# Design review of a minibinder against a ProQ/FINO family protein

One arginine on the target, a ProQ/FINO family protein from Brucellaceae, met two helices of the starting binder at once, pairing with an aspartate on one and lying against a phenylalanine on the other. It belonged to a largely helical site rich in basic side chains.

Target sequence: MNINSTIVSKPPVATEKDLRRCKAIESLLVQPLGVLPTEIGDPIRPVTIGFFQQVSPLLKPDASVTALRRAIGAYVHSKRYYLSCSQTDAMRHDLDGNPFEPVSETDRLNAEERLSASGQQTNIVPTSSIAPSPVSEAQSKRDLIRAALLGKSRS

Starting 76-residue minibinder: PPLSAEEAAALEAAMRQMRRLLERMENSSGAEKKEAARQMDKLVEDYDPLMSDAQFDYFFGRMNELLDAEEDAEDD

Predicted starting complex, target first:
């Protein structure tokens, strides 16, 4: 009998809170994502590394890049998402919901750490199964900030 | 590209404000926590092009963990 495996052996399934987070993501996109749960009880599935980069091209033309990062962040830093990543046989899934690679041991252990630290104050950098990366719009915004700080009329 | 001295100073000041907002969120609930989160979102939007991925994930990730824990407590 494996004492530690027993606690995390139950498949995580979506609650109403998880669905609200997924709907917030999809409301910013021109199409739904197969990997996201749509009904209470649907499985919560770990997503691909680079999920933000794969999803950002699907942003509606007038949707905010930061709003998308925020919506994704709310989902992937939630209790049930961490639980999905912490399972021994956890798999990452592509945007269509097809499994394609295991969650690394490092990411599984980090998810376990975040689950035990939930709600606590900490200086530990939160683990993310999605590495947010700048898109072309974010790069242009950085250039505008740089120009404003320098106070010059040309960049 | 490395940040200029002005950019680094501005980011450092912004991150001090982000830390204070996280402390406010940790020590509040309801409307006060949501307002601190809203202010945090504004700061992150303004400064995310200067932030490293680790800095972004720390502040945004911690904020979202605090909001999730608040919703769990409310559901009990």
């Amino acid at each position: 009998m494996n004492i530690n495996s027993t606690i995390v052996s139950k498949p995580p399934v979506a609650t109403e809170k998880d669905l609200r987070r997924c709907k917030a993501i999809e409301s910013l996109l021109v199409q739904p994502l197969g990997v996201l749960p749509t009904e209470i009880g649907d499985p919560i599935r770990p997503v691909t590394i680079g999920f933000f980069q794969q999803v950002s091209p699907l942003l509606k033309p007038d949707a905010s890049v930061t709003a998308l990062r925020r919506a994704i962040g709310a989902y992937v830093h939630s209790k049930r998402y961490y639980l999905s990543c912490s399972q021994t046989d956890a798999m990452r899934h592509d945007l269509d919901g097809n499994p394609f690679e295991p969650v690394s041991e490092t990411d599984r252990l980090n998810a376990e750490e975040r689950l035990s630290a939930s709600g606590q104050q900490t200086n530990i950098v939160p683990t993310s199964s999605i590495a947010p990366s700048p898109v072309s719009e974010a790069q242009s915004k950085r250039d505008l900030i740089r120009a404003a700080l320098l106070g010059k009329s040309r960049s | 590209p490395p940040l200029s001295a002005e950019e680094a100073a501005a980011l450092e000041a912004a991150m001090r404000q982000m830390r204070r907002l996280l402390e406010r969120m940790e020590n509040s609930s309801g409307a006060e926590k949501k307002e601190a989160a809203r202010q945090m979102d504004k700061l992150v939007e303004d400064y995310d092009p200067l932030m490293s991925d680790a800095q972004f994930d720390y502040f945004f990730g911690r904020m979202n963990e605090l909001l999730d824990a608040e919703e769990d407590a409310e559901d009990d």

That arginine was target R69. The binder faced the site mainly with helices 2 and 3, and each candidate was made from the current lead, initially the starting design. All structures, gains, losses and ties described here were computed, not measured.

1. F56->E, F60->D, D68->Y and A69->S altered helix 3. Binder F56 and F60 had rested on target R69 and R70, while binder D68 paired with target R21 and binder A69 had no steady partner. The candidate was predicted to stick less well than the current lead. No reliable pose emerged; losing two aromatic contacts and a salt bridge together may have been too costly.

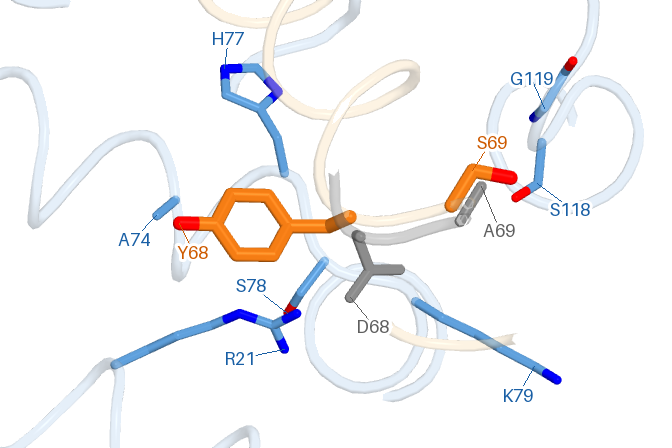
D68->Y and A69->S near target R21, H77 and S78, with old side chains gray, new ones orange and target residues blue. Only one of the repeated predictions is pictured each time, with dashes for its possible hydrogen bonds; only those that persist from model to model count as bonds in the text.

2. P49->Q replaced a helix 2 proline lying against target K141, R142 and I145, and F56->D replaced the ring on target R69. The pair seemed to diminish predicted affinity. The binder could not be placed with confidence. Both mutations removed nonpolar packing, so either could have been responsible.

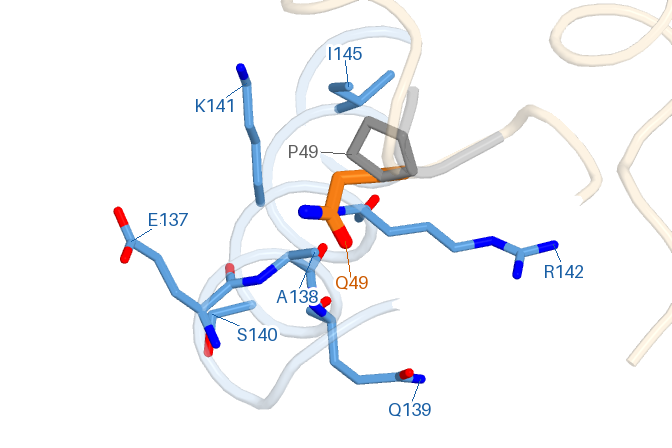
P49->Q near target K141, R142 and I145.

3. P1->L changed the terminal residue, whose backbone had hydrogen-bonded to target R142, and E7->Q changed a helix 1 contact with target R146. The modelled hold was essentially unchanged, and neither mutation was kept. In a shifted pose, L1 grazed target R146 and Q7 had no steady partner, suggesting that the original contacts contributed little.

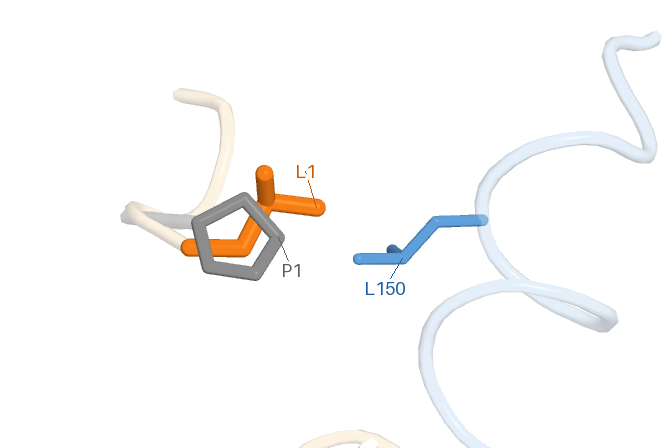
P1->L near target L150.

4. G61->S and E65->D lay on helix 3, where G61 had brushed target H77. E65 had packed against and hydrogen-bonded to target Y82 while pairing with target R114. This variant was a weaker predicted binder than the current lead, with an uncertain pose. Aspartate may have been too short to reach both partners, or serine may have crowded the interface.

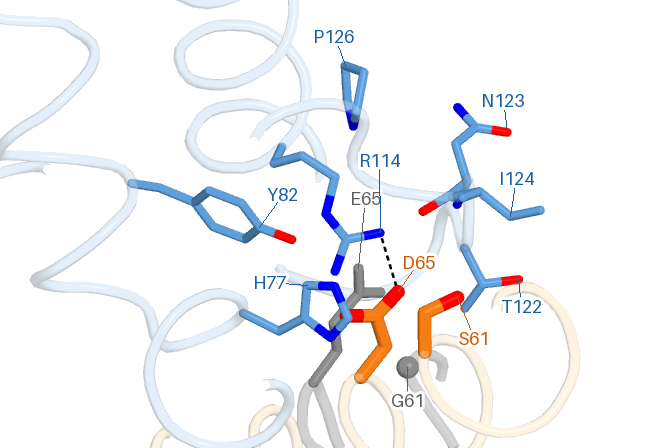
E65->D and G61->S near target H77, Y82 and R114.

5. L3->R, R62->K, E65->K and A69->I came together. Loop residue L3 had grazed target R142, R62 had bonded to the backbone of target Q120, and E65 had engaged target Y82 and R114; binder A69 was free. The candidate was expected to stick less well than the current lead and had no dependable pose. Lysine facing target R114 was a plausible, though not isolated, cause.

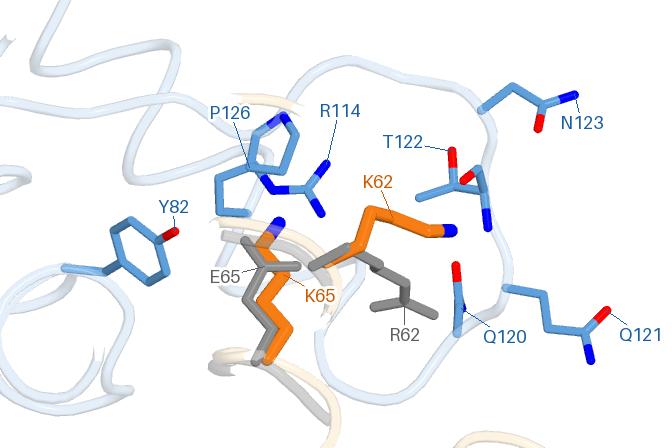
E65->K and R62->K near target Y82, R114 and Q120.

6. E12->R on helix 1 accompanied A54->E, Q55->E and N64->K on helix 3. E12 and Q55 had lacked steady contacts, A54 had brushed target V125, and N64 had rested on target A74. The set seemed to enhance predicted affinity and became the current lead. K64 stayed on target A74, while the other three had no steady partners. The pose shifted, adding contacts from binder F56, F60 and E71 to target R70, A74 and K17, respectively, though others with target T66 and R20 were lost. Better seating of helix 3 may explain the gain, but no single mutation could be credited.

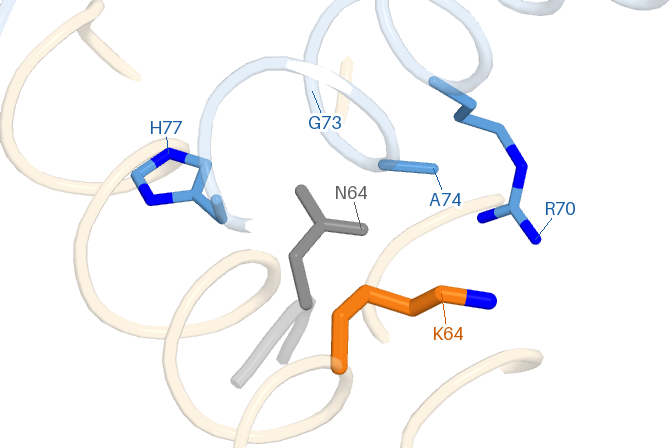
N64->K near target R70, G73, A74 and H77.

7. D48->E and P49->F on helix 2 joined Y58->E and R62->Y on helix 3. D48 had touched target T66 and paired with target R69, P49 had grazed target L149, and Y58 had no steady partner. R62 had bonded to the backbone of target A117, close to the like charge of target R114. The computed hold was far weaker, with no trustworthy pose. Larger side chains on helix 2 may have fitted poorly, but the cause remained unresolved.

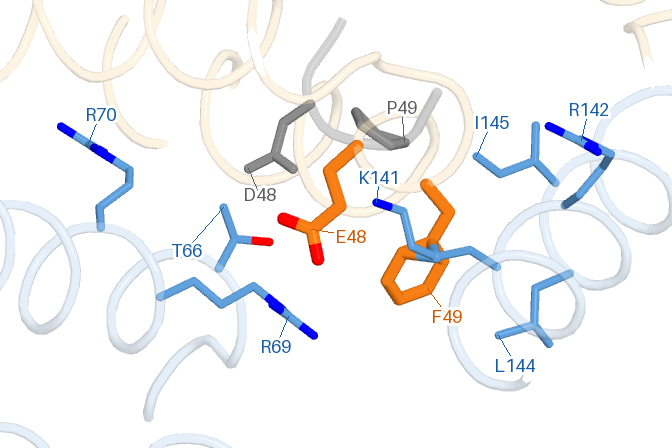
D48->E and P49->F near target T66, R69 and I145.

8. F60->D alone replaced the helix 3 ring covering target R70, G73 and A74. The variant was about level with the current lead in predicted binding and was not kept. D60 formed a salt bridge with target R70 in a shifted pose, so charge pairing apparently made up for the lost packing.

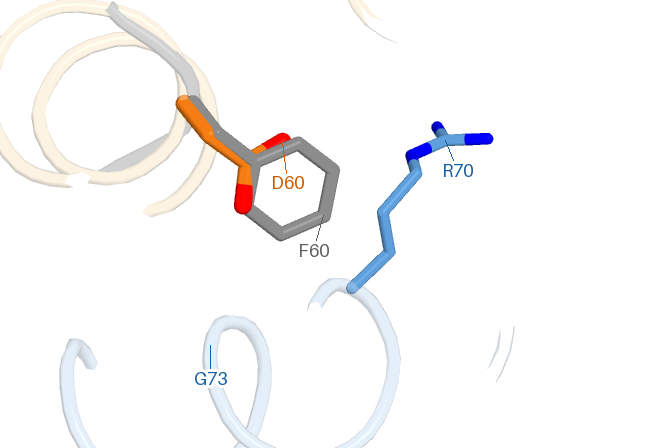
F60->D near target R70 and G73.

9. P1->L, F56->V, D57->E and F60->Y were combined. P1 had grazed target R146, D57 had hydrogen-bonded to target H77, and the two rings had together covered target R69, R70, G73 and A74. The candidate was predicted to stick far less well than the current lead and could not be reliably placed. Valine, short and less suited to helices, may have been a poor substitute at position 56, though the other mutations could have contributed.

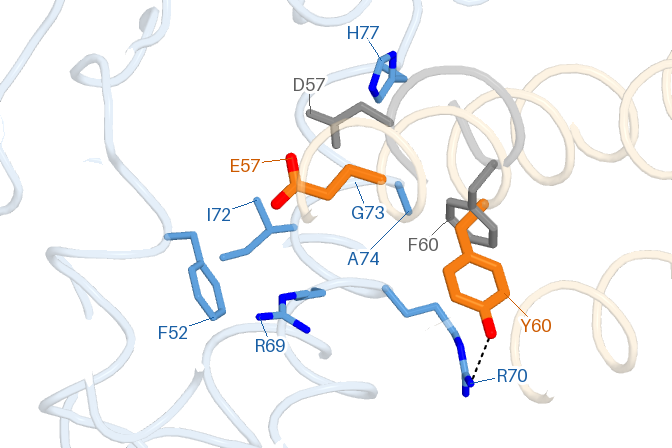
D57->E and F60->Y near target R70, G73, A74 and H77.

10. D53->E and D68->R lay far apart on helix 3. Binder D53 had lightly touched target Q53 and R69, and binder D68 had paired with target R21. The mutations seemed to diminish modelled affinity. The binder moved, bringing E53 against target I130, while binder R68 lay on target S78 and K79 and bonded to the backbone of target H77. These contacts probably did not repay the lost salt bridge.

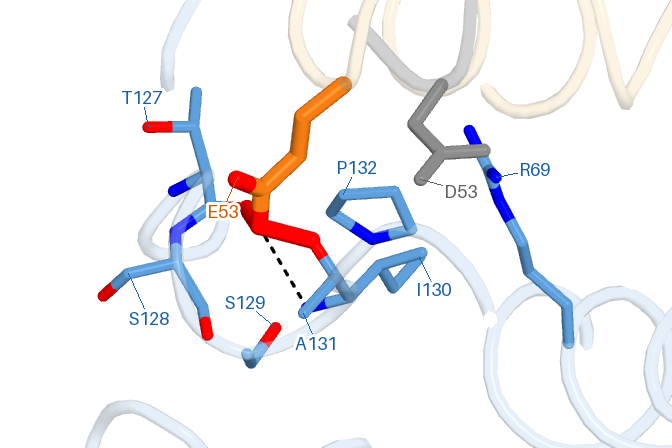
D53->E near target R69 and I130.

11. D68->K alone reversed the charge of the residue paired with target R21. The binder's predicted hold was far weaker, and its pose was uncertain. The likely reason was that attraction to the arginine had become repulsion.

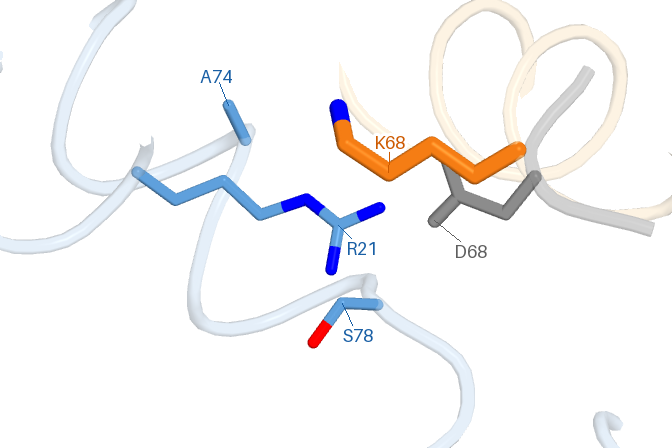
D68->K near target R21, A74 and S78.

12. D68->T put a small neutral side chain in place of the same partner of target R21. The variant was a weaker computed binder than the current lead. In a shifted pose, T68 packed against target R21 and S78 but could form no salt bridge. Since neutralizing this position cost less than placing lysine there, the negative charge itself appeared to matter.

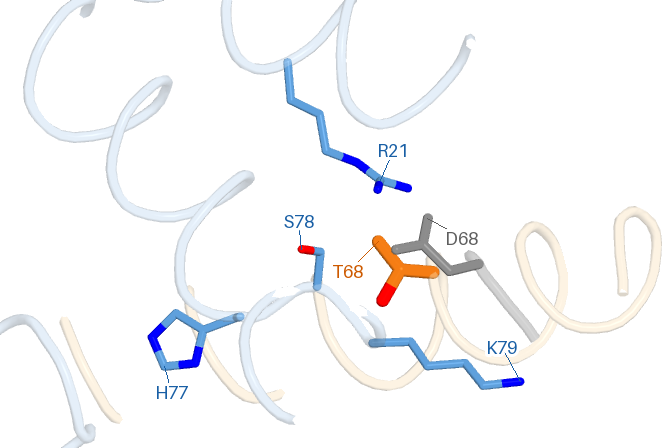
D68->T near target R21 and S78.

13. D41->Q removed a helix 2 salt bridge to target R70, and F60->Q removed the ring on target R70, G73 and A74. The candidate was expected to stick far less well than the current lead, and no reliable pose was found. Because position 60 had tolerated aspartate, the trouble may have been that target R70 lost both an acid and a ring with no charge in return.

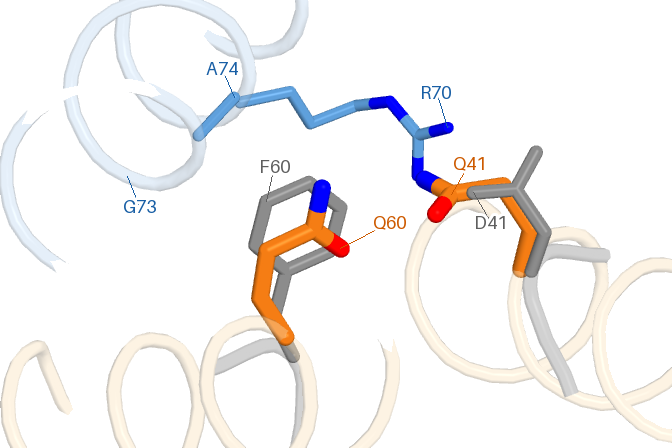
F60->Q and D41->Q near target R70, G73 and A74.

14. L50->H on helix 2 and D53->G on helix 3 changed light contacts, the first with target L149 and the second with target Q53 and R69. They seemed to leave predicted affinity intact and were not carried forward. The pose shifted, H50 had no steady partner, and G53 brushed target R69. Neither original side chain appeared essential in this lead.

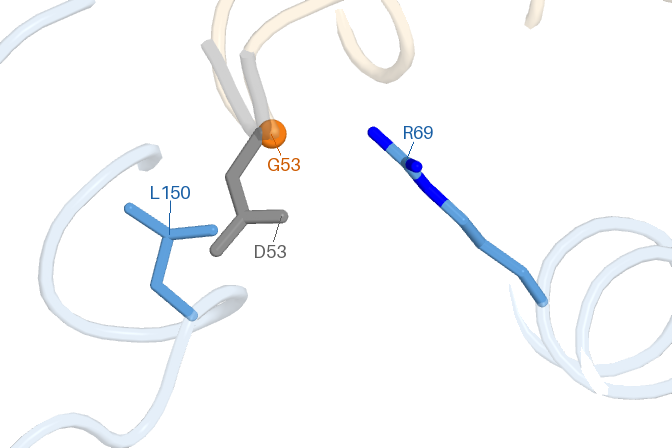
D53->G near target R69 and L150.

15. E45->Y and D48->F exchanged two helix 2 acids for rings. E45 had grazed target R70, while D48 had packed against target T66 and paired with target R69. The modelled hold was far weaker, with no dependable pose. Added bulk, perhaps along with less negative charge beside the arginines, was a plausible cause.

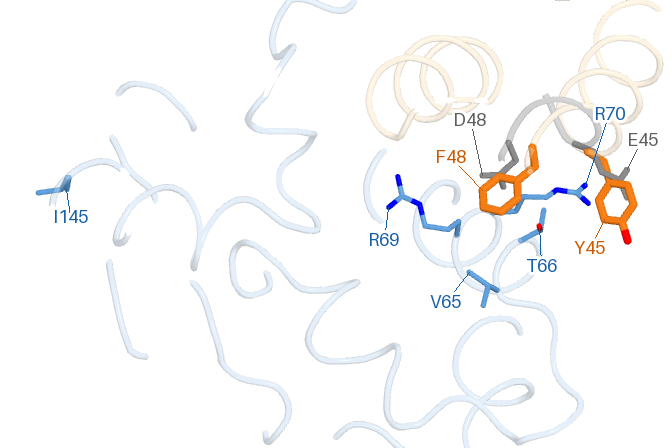
D48->F and E45->Y near target T66, R69 and R70.

16. D53->K and D57->R made two helix 3 acids basic. Binder D53 had brushed target Q53 and R69, and binder D57 had hydrogen-bonded to target H77. This variant was a far weaker predicted binder than the current lead and could not be placed with confidence. The basic surface around target R69 probably repelled the added positive charges.

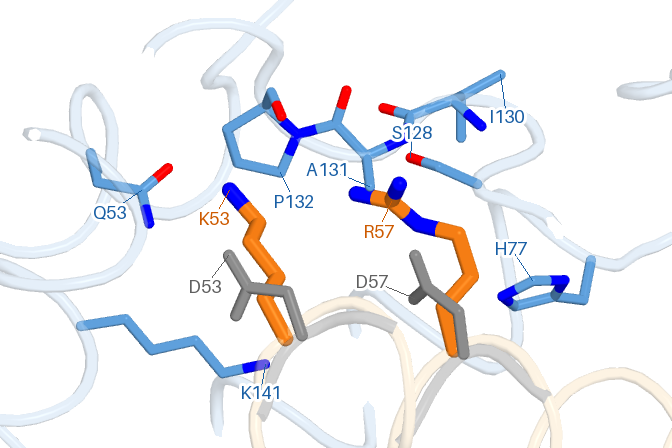
D53->K and D57->R near target Q53 and H77.

17. F56->E alone replaced the ring lying on target R69 and R70. The candidate was predicted to stick far less well than the current lead and gave no trustworthy pose. Although glutamate complements arginine in charge, this position apparently needed a broad nonpolar face against the arginine side chains. That reading also fitted the earlier candidates that lost F56.

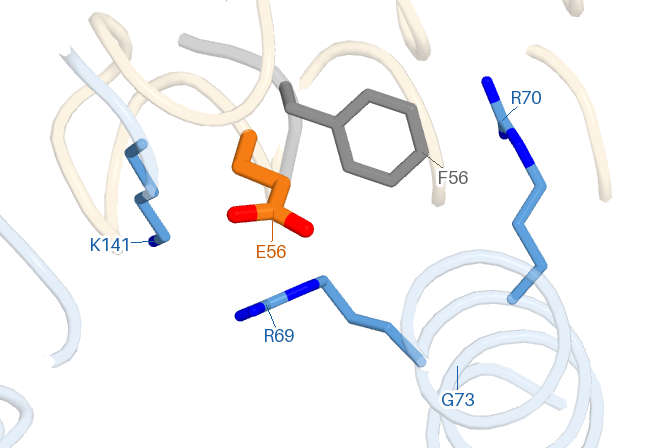
F56->E near target R69, R70 and G73.

18. D46->K changed a helix 2 residue with no steady target contact, and D57->F replaced the hydrogen-bond partner of target H77. The computed hold was stronger, and this candidate became the current lead. In a shifted pose, F57 lay against target R69, I72, G73 and H77, and its backbone bonded to that histidine. Binder M15 also reached target L149, while K46 remained free. The ring's wider nonpolar contact was the likelier source of the gain, although the mutations were not tested separately.

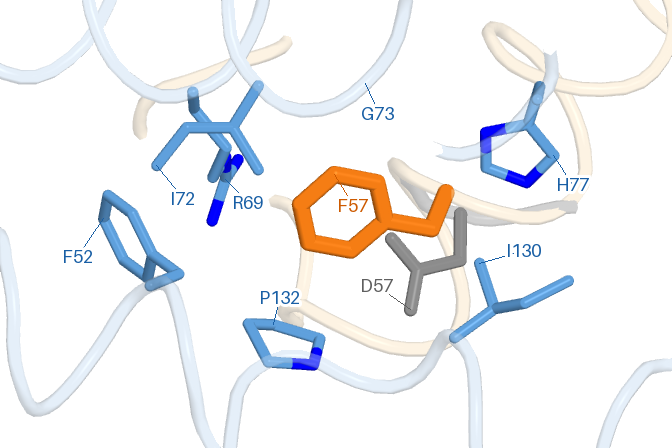
D57->F near target F52, R69, I72, G73 and H77.

19. D48->S shortened a helix 2 residue that had packed against and hydrogen-bonded to target T66, and had held target R69 by a salt bridge and a backbone hydrogen bond. The variant was a stronger predicted binder than the current lead and replaced it. S48 kept both hydrogen bonds but lost the packing and salt bridge, and binder F57 lost its backbone bond to target H77. The contacts did not explain the gain; a small neutral side chain may simply have been easier to bury.

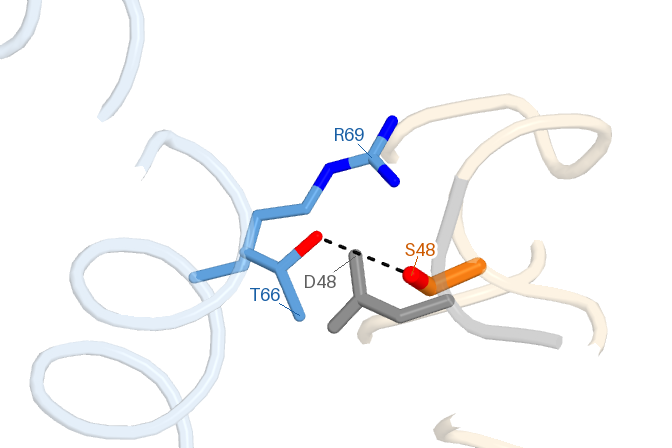
D48->S near target T66 and R69.

The best design overall was candidate 19, carrying E12->R, D46->K, D48->S, A54->E, Q55->E, D57->F and N64->K. It was predicted to bind far better than the start, and its interface was modelled with confidence.

Final sequence: PPLSAEEAAALRAAMRQMRRLLERMENSSGAEKKEAARQMDKLVEKYSPLMSDEEFFYFFGRMKELLDAEEDAEDD

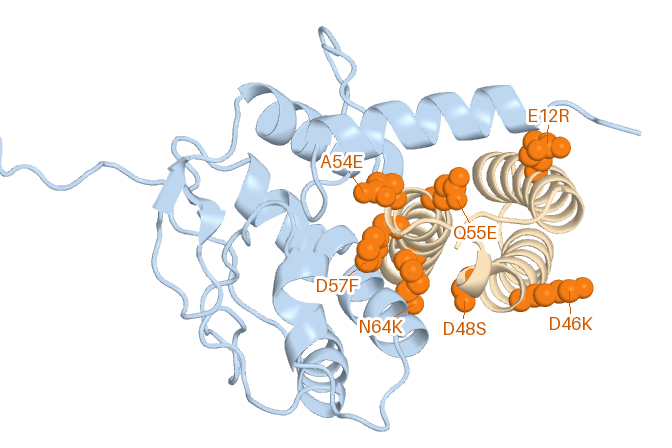
The final complex, with the target pale blue, the binder pale orange and side chains that differ from the start as orange spheres.

The predictions favored aromatic packing from binder helix 3 along the target helix spanning R69 to H77. F56, lying on target T66, R69 and R70, had the clearest support. F57 extended the patch to target F52, I72 and H77, while position 60 accepted either phenylalanine or an aspartate paired with target R70.

Around those rings, the predictions favored acids facing the target's basic residues, most clearly binder D68 opposite target R21. Binder E65 engaged target Y82 and R114, and binder D41 and E45 paired with target R70, though these were only mutated in combinations. Binder E71 and D72 paired with target K17 but went untested. At position 48, a small hydrogen-bonding serine was preferred to aspartate. The modelled results argued against an acid at 56 or loss of the negative charge at 68 and, less directly, against bulk at 48, a shorter or basic residue at 65, and basic residues at 53 and 57 together.